# Shaping a minibinder around a loop phenylalanine

A phenylalanine sits on a loop of the target, a chemotaxis phosphatase CheX-like domain-containing protein from Spirochaetota. Its aromatic ring offers a nonpolar surface, while aspartates close by in the chain offer negative charge. A helical minibinder of 93 residues is modelled against this site. All structures and effects on binding described here come from computational prediction, and none from laboratory measurement.

Target sequence: MIKNRKLIAETIRKVFADMFFIDVEEVDTLVLEKPWDIIIKTEIIKPFQGFFYLYLNQDMQKTAVENIFAENFENLDSKKKEDCLLELLNVISGNILRVVFQDEKEKHYEVKVPQVLHDESIAENEITLFFQAEGSFFQFSVQLFEQK

Starting binder: NEYIEQAEKATARFRRVMSERGYSEEEIERALDLVAELLALGDGDPEEVMREAQEEADEMFDNPEDKMIFLAFWRKQRKLLRDLREALEELNQ

Here is the predicted structure of the unmutated complex.
Amino acid sequence: MIKNRKLIAETIRKVFADMFFIDVEEVDTLVLEKPWDIIIKTEIIKPFQGFFYLYLNQDMQKTAVENIFAENFENLDSKKKEDCLLELLNVISGNILRVVFQDEKEKHYEVKVPQVLHDESIAENEITLFFQAEGSFFQFSVQLFEQK
Amino acid sequence: NEYIEQAEKATARFRRVMSERGYSEEEIERALDLVAELLALGDGDPEEVMREAQEEADEMFDNPEDKMIFLAFWRKQRKLLRDLREALEELNQ
Repeated sequence: MIKNRKLIAETIRKVFADMFFIDVEEVDTLVLEKPWDIIIKTEIIKPFQGFFYLYLNQDMQKTAVENIFAENFENLDSKKKEDCLLELLNVISGNILRVVFQDEKEKHYEVKVPQVLHDESIAENEITLFFQAEGSFFQFSVQLFEQK
Repeated sequence: NEYIEQAEKATARFRRVMSERGYSEEEIERALDLVAELLALGDGDPEEVMREAQEEADEMFDNPEDKMIFLAFWRKQRKLLRDLREALEELNQ
């Protein structure tokens, strides 16, 4: 899993560059003055069982809505903003699974629909990555359950 | 000029990405022409400009990811053009 950390980070950088035209840079640590504004997750069923988490501050939410999905952040209702963010995680997750976790024996992957995390505790993650994107920040984390 | 260099880099990336996704050179040039047309609308009503960009993407692309890539490219070019105009206005004052 530790070797996958570097490949996951590279895949995220490539997705942002090639699909969103946003240059992102991994940073070693972030000292947040405030908690993250939203946390979203998607459950992985195949090729492993676990979760991907995306942590966003308000600036990163605005970046996603306006720069990636071409919507007006101030005028869009909160449910549609969430839908944009869930789709962002869906795109990132699919690319990570295709590039990093593709198993020759398991050629298909299965994930559940992404959802917003509400008042749930998060177990310790195997991998945690921090990124800076044009003055905004996000965190991506991987949690594993059982390896079969 | 760093804004022009960034715009050329983004264009080269768009060409490579769309070619890798199976679009012909003619289709890519049509998409670039469409971006140029959208940029020519300028800084009109932000809501109308965004709506028109989405309508053009819907007409050209069936694949949601390809629409996303197209719209993200257009927004990148729009921001760079705006930044360039602001930089030039500061030099002329």

The loop residue is the target's Phe21, flanked by Asp18 and Asp23. The binder approaches it with helices 1 and 4, while helix 3 lies near the target's Ala70 to Asn75. Each step mutates the running best, initially the starting binder, and is compared with it.

## Across the binding face

Step 1 combines Phe14→Ala + Val17→Arg + Met50→Asn + Arg75→Tyr. On helix 1, Phe14 rests against the target's Phe21 and Val17 against its Asp18. Met50 on helix 3 meets the target's Glu71 and Asn72, and Arg75 on helix 4 hydrogen bonds to its Asn67 and Glu66 backbone. The set is predicted to weaken binding greatly and is dropped. Ala14 still touches the target's Phe21 and Tyr75 hydrogen bonds to its Glu66, but Arg17 and Asn50 only graze the surface. The binder's Arg13 also loses its salt bridge to Asp18. Poorer contact along helix 1 may contribute, though no single mutation can be blamed.

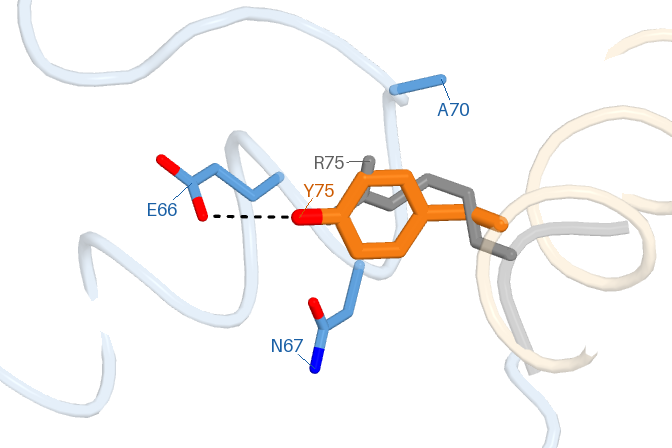
Arg75→Tyr is shown with the old side chain in gray, the new one in orange, and the target's Glu66, Asn67 and Ala70 in blue. Dashes in these pictures mark polar contacts in a single prediction; only those that persist from model to model count as bonds in the text.

Step 2 makes Phe14→Val + Glu47→Ala + Glu65→Thr + Ala72→Glu. The original residues respectively touch the target's Phe21, hydrogen bond to its Asn75, lie against its Met19 and contact its Phe20. A severe loss of binding is predicted, and the starting binder stays. The variant cannot be placed reliably on the target, so its contacts are unknown. Putting a carboxylate where a methyl group met an aromatic ring could be costly, but the other mutations are also suspects.

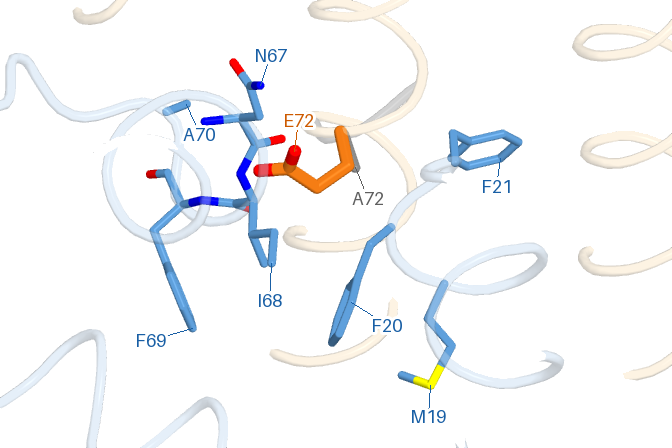
Ala72→Glu is shown with the variant laid onto the earlier pose, near the target's Met19 to Phe21 and Asn67 to Ala70.

## Helix 1 and the target's aspartates

Step 3 is Arg13→Tyr. This helix 1 arginine lies along the target's Ala17, Asp18 and Phe21 and forms salt bridges with Asp18 and Asp23. The mutation is predicted to impair binding and is not kept. Tyrosine still touches Ala17 and Phe21 and hydrogen bonds to Asp18, but the pose shifts, and the binder's Arg16 and Val17 lose contact with that aspartate. A neutral hydroxyl seems a poor substitute for a positive charge on this acidic surface.

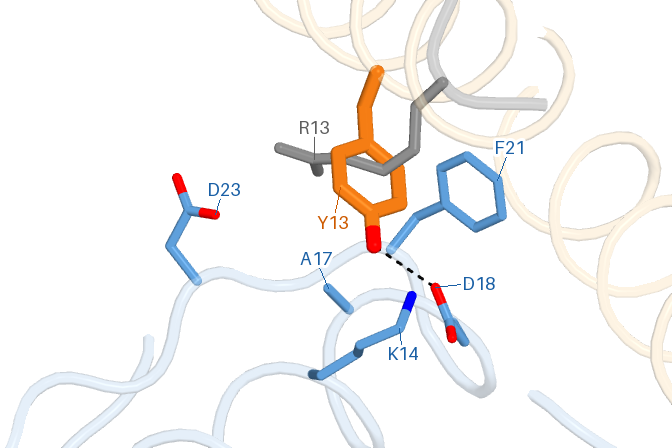
Arg13→Tyr is shown among the target's Lys14, Ala17, Asp18, Phe21 and Asp23.

One helical turn along, step 4 makes Arg16→Trp. Arg16 pairs with the target's Asp18, although it also sits near the like charge of the target's Lys14. Predicted binding weakens, so arginine stays. Tryptophan finds no lasting partner, and the binder's Arg13 loses its bridge to Asp23. The lost attraction apparently outweighs any relief from repulsion.

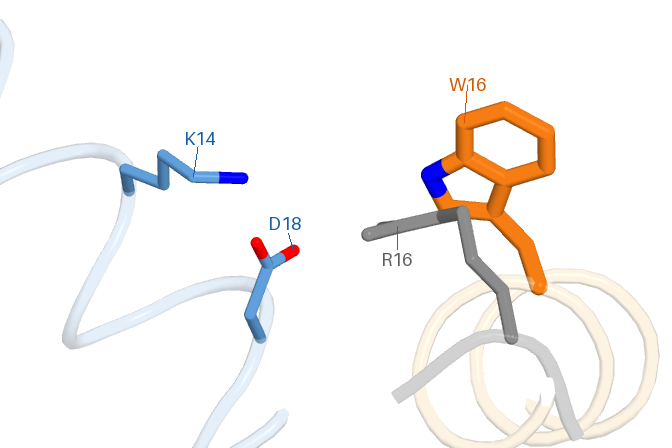
Arg16→Trp is shown beside the target's Lys14 and Asp18.

Step 5, Arg13→Ser, puts a small polar residue in place of the arginine that bridges the target's Asp18 and Asp23. This is predicted to weaken binding, and the running best is unchanged. Serine only brushes Ala17, Asp18 and Phe21 on the target. Tyrosine has bulk without charge and serine has neither, which suggests that the position needs a long, positive side chain.

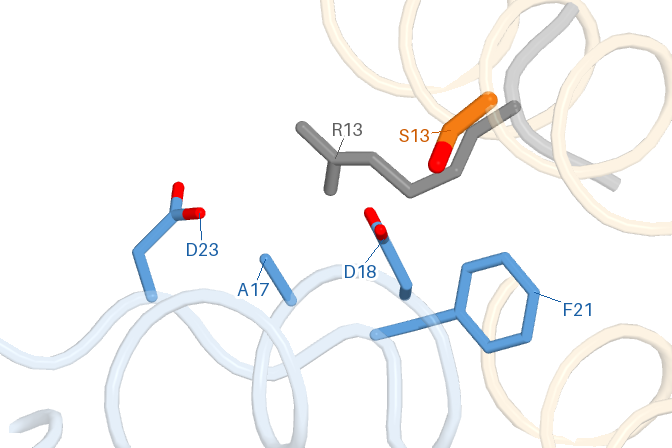
Arg13→Ser is shown facing the target's Ala17, Asp18, Phe21 and Asp23.

## Around the target's Met19, Phe20 and Phe21

Step 6 makes Glu65→Pro in helix 4, where the glutamate leans on the target's Met19. Predicted binding is essentially unchanged, and the mutation is not adopted. Proline makes no persistent contact, and the binder's Met68 loses touch with the target's Val91. These contacts probably contribute little. Proline often disrupts a helix, but is commonly tolerated near its beginning, which may apply here.

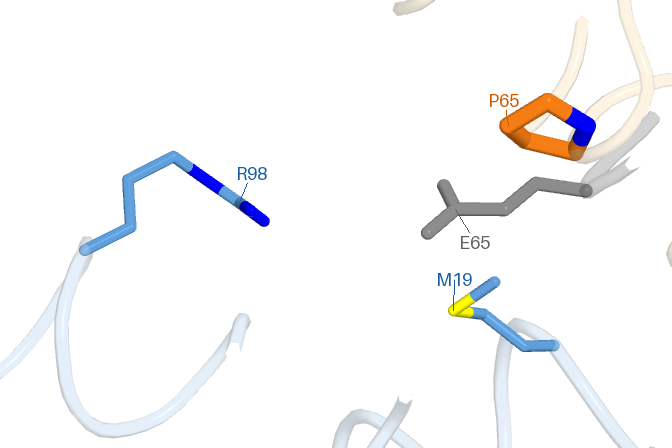
Glu65→Pro is shown near the target's Met19 and Arg98.

Step 7 combines Ala10→His + Glu25→Asp + Met50→Ala + Ala72→Ser. Ala10 on helix 1 only skims the target's Phe21, and Glu25 on helix 2 has no regular partner. Met50 lies against the target's Glu71 and Asn72, and Ala72 against its Phe20. Together the mutations are predicted to improve binding, and all four enter the running best.

His10 now rests against the target's Phe21. Ser72 touches Phe20 and Phe21 and hydrogen bonds to the Met19 backbone, while Asp25 and Ala50 make no steady contact. The binder's Lys76 gains a hydrogen bond to the Phe21 backbone, and its Arg75 trades the target's Glu66 backbone for that of Ile68. Fuller enclosure of the ring and new backbone bonds are plausible reasons for the gain, but the credit belongs to the set.

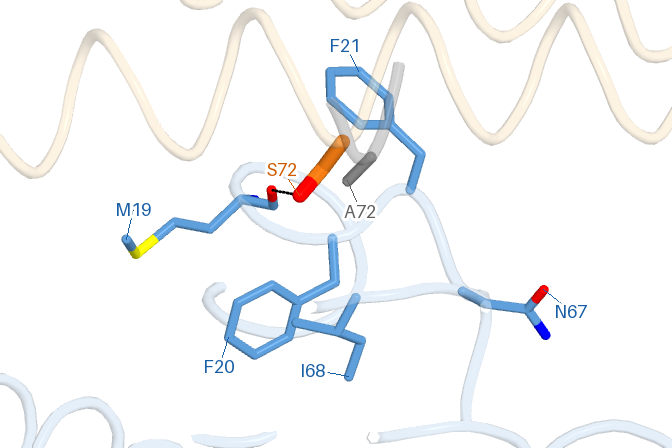
Ala72→Ser is shown among the target's Met19, Phe20, Phe21, Asn67 and Ile68.

Step 8, Val17→Ala, trims the helix 1 side chain that sits against the target's Asp18. The mutation is predicted to impair binding and is discarded. Alanine hardly reaches the aspartate, and a new salt bridge between the binder's Glu20 and the target's Lys14 does not make up the difference. Valine's branched side chain probably fills space that a methyl group leaves empty.

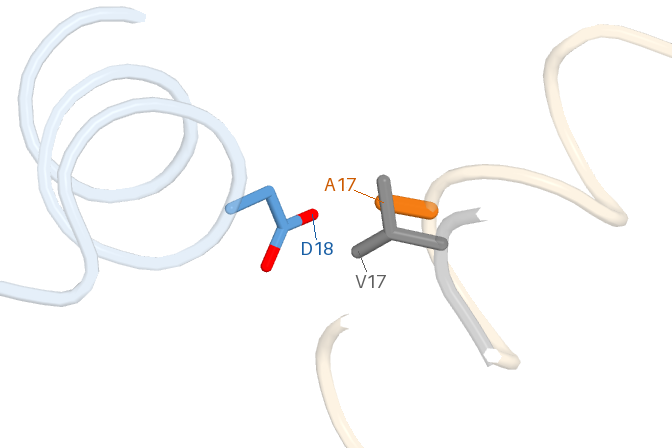
Val17→Ala is shown next to the target's Asp18.

Step 9 makes Ile69→Leu on helix 4, where isoleucine touches both Met19 and Phe21 of the target. Weaker binding is predicted, so isoleucine remains. Leucine keeps the Phe21 contact but loses Met19. Because the two residues are isomers with similar hydrophobicity, the difference likely lies in shape: isoleucine branches closer to the backbone.

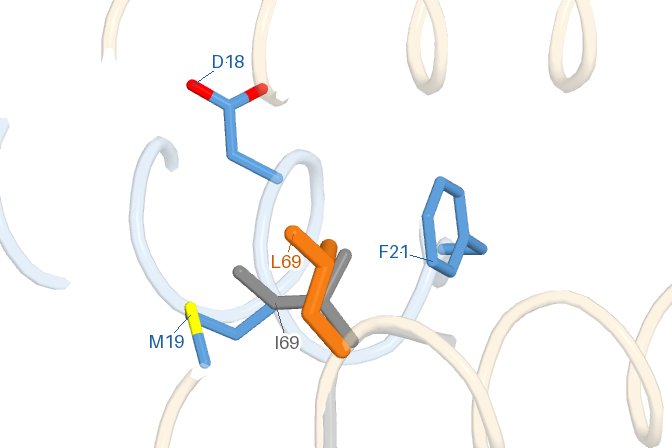
Ile69→Leu is shown with the target's Asp18, Met19 and Phe21.

Step 10 brings Lys9→Met + Glu20→Leu + Met68→Tyr + Lys76→Arg. On helix 1, Lys9 pairs with the target's Asp23, and Glu20 sits near the like-charged Asp18. On helix 4, Met68 contacts the target's Phe20 and Val91, while Lys76 lies against Phe21 and bonds to its backbone. The combination is predicted to impair binding sharply and is rejected. No dependable arrangement of the complex emerges. Losing the lysine 9 charge or forcing a rigid ring into methionine's place might be responsible, but the effects cannot be separated.

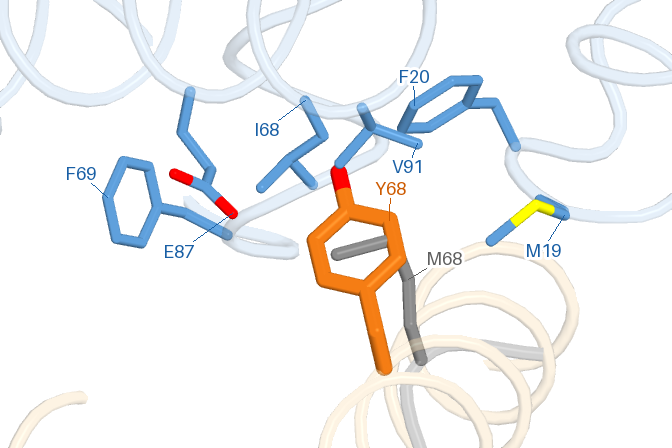
Met68→Tyr is shown amid the target's Met19, Phe20, Ile68, Phe69, Glu87 and Val91.

In step 11, Phe73→Met replaces a helix 4 ring that meets the ring of the target's Phe21. Predicted binding falls steeply, and phenylalanine is retained. Methionine still touches Phe21, and contacts even appear elsewhere, including a hydrogen bond from the binder's Glu65 to the target's Asn95. The contacts alone do not explain the loss. Perhaps a flexible chain cannot match the fit of a flat aromatic ring.

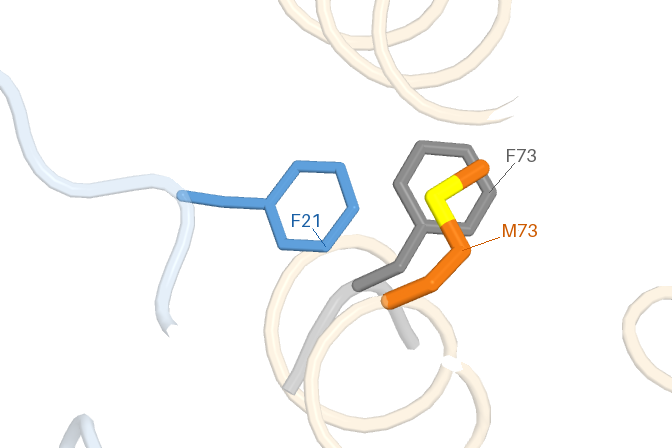
Phe73→Met is shown against the target's Phe21.

Step 12, Phe73→Thr, exchanges the same ring beside the target's Phe21 for a short, polar branch. It too is predicted to weaken binding greatly and is set aside. Threonine scarcely reaches Phe21, the binder's Phe14 and Ile69 lose contact with it as well, and Lys9 loses its bridge to the target's Asp23. New contacts with the target's Lys14 and Glu87 do not compensate. Both substitutions suggest that Phe73 helps organize the nonpolar cluster around the target's ring.

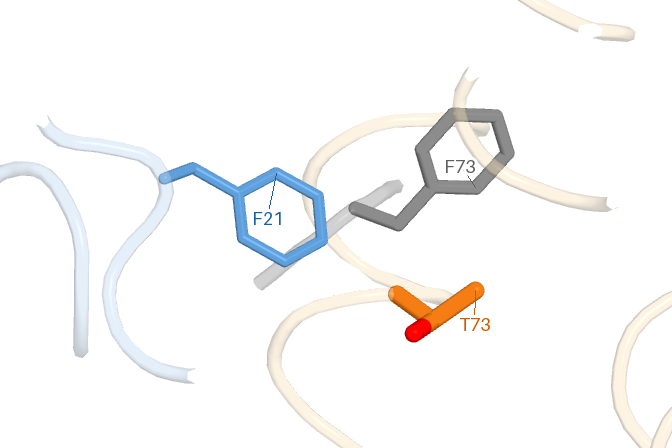
Phe73→Thr is shown opposite the target's Phe21.

## Helix 1 beside the target's Asp18 and Asp23

Step 13 repeats Arg13→Tyr in the present running best, where the arginine lies along the target's Ala17 and Phe21 and pairs with Asp23. This time the mutation is predicted to impair binding severely, and it is again discarded. The binder has no trustworthy placement, leaving the larger penalty unexplained. Its direction agrees with the earlier inference that this position needs positive charge.

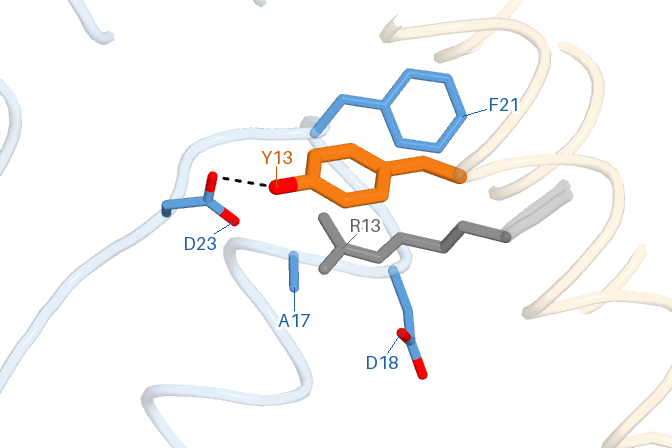
Arg13→Tyr is shown near the target's Ala17, Asp18, Phe21 and Asp23.

Step 14 makes Arg16→Lys, conserving the charge of the residue that bridges to the target's Asp18 near its Lys14. The exchange is predicted to weaken binding, and Arg16 stays. Lysine loses the salt bridge but remains near the repelling Lys14. Since tryptophan also loses that bridge, the position probably depends on the reach and hydrogen bonding geometry of arginine's guanidinium group.

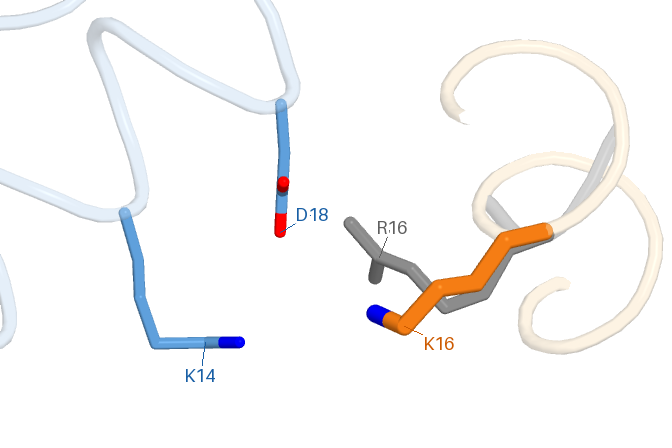
Arg16→Lys is shown with the target's Lys14 and Asp18.

Step 15, Val17→Phe, enlarges the side chain resting on the target's Asp18. A large drop in binding is predicted, and valine is kept. The ring touches both Asp18 and Met19, but the binder's Ser72 loses contact with the target's Phe20. Extra bulk on helix 1 may disturb the seating of helix 4. Taken with the alanine result, this points to a space suited to a medium side chain.

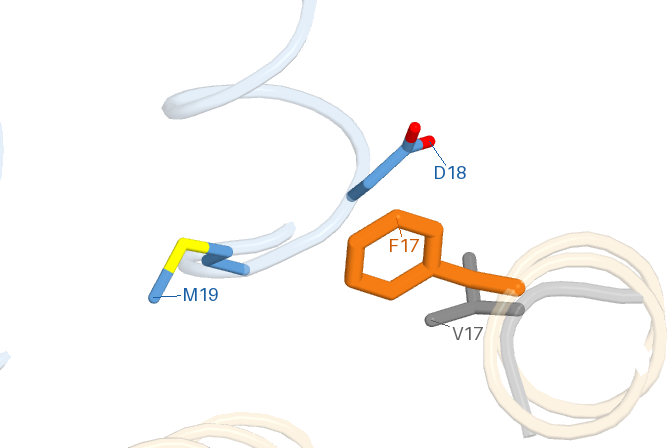
Val17→Phe is shown beside the target's Asp18 and Met19.

## Helix 4 beside the target's Ala70

Step 16 makes Arg75→Ala. In the running best, this arginine hydrogen bonds to the backbone of the target's Ile68 and lies against its Phe69 and Ala70. The mutation is predicted to strengthen binding and is carried forward. Alanine touches the target's Asn67 and Ala70, and the binder's Ser72 now bonds to the Ile68 backbone. The binder's Trp74 also reaches Ala70, and its Arg13 gains a hydrogen bond to the target's Ala17 backbone. Removing the long side chain may let helix 4 settle closer, with serine taking over the vacated bond.

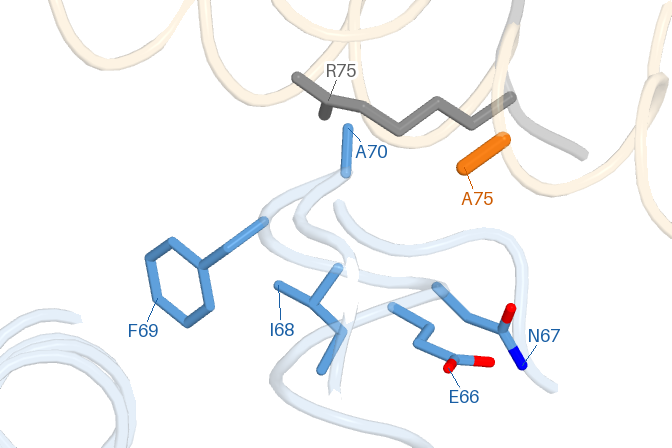
Arg75→Ala is shown along the target's Glu66, Asn67, Ile68, Phe69 and Ala70.

## What the target wants from a binder

The best design overall carries Ala10→His + Glu25→Asp + Met50→Ala + Ala72→Ser + Arg75→Ala. It is predicted to improve binding over the starting binder, and its interface is modelled with confidence.

Final binder: NEYIEQAEKHTARFRRVMSERGYSDEEIERALDLVAELLALGDGDPEEVAREAQEEADEMFDNPEDKMIFLSFWAKQRKLLRDLREALEELNQ

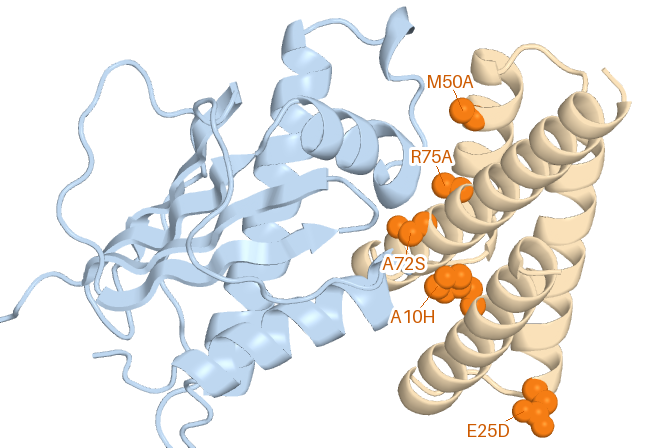
The whole final complex is shown with the target in pale blue, the binder in pale orange and the side chains that differ from the start as orange spheres.

The predictions favor a close-fitting enclosure for the target's Phe21. The binder's aromatic Phe73 and β-branched Ile69 have the clearest support, since each is tested alone. His10, Phe14 and Lys76 also line the ring, and Met68 covers the target's Phe20, Phe69 and Val91, but these positions change only in combinations.

Beside that cluster, the predictions favor arginine at binder positions 13 and 16, paired with the target's Asp23 and Asp18 respectively, and a compact valine at 17. Lys9 adds a further salt bridge to Asp23. On helix 4 they favor small residues: alanine at 75 and, less certainly, a serine at 72 that can bond to the target's backbone. The side chain at 65 appears to matter little.

The changes to avoid, according to the predictions, are removing the ring at 73, swapping isoleucine for leucine at 69, neutralizing position 13, replacing Arg16 even with lysine, and either shrinking Val17 or enlarging it to an aromatic ring.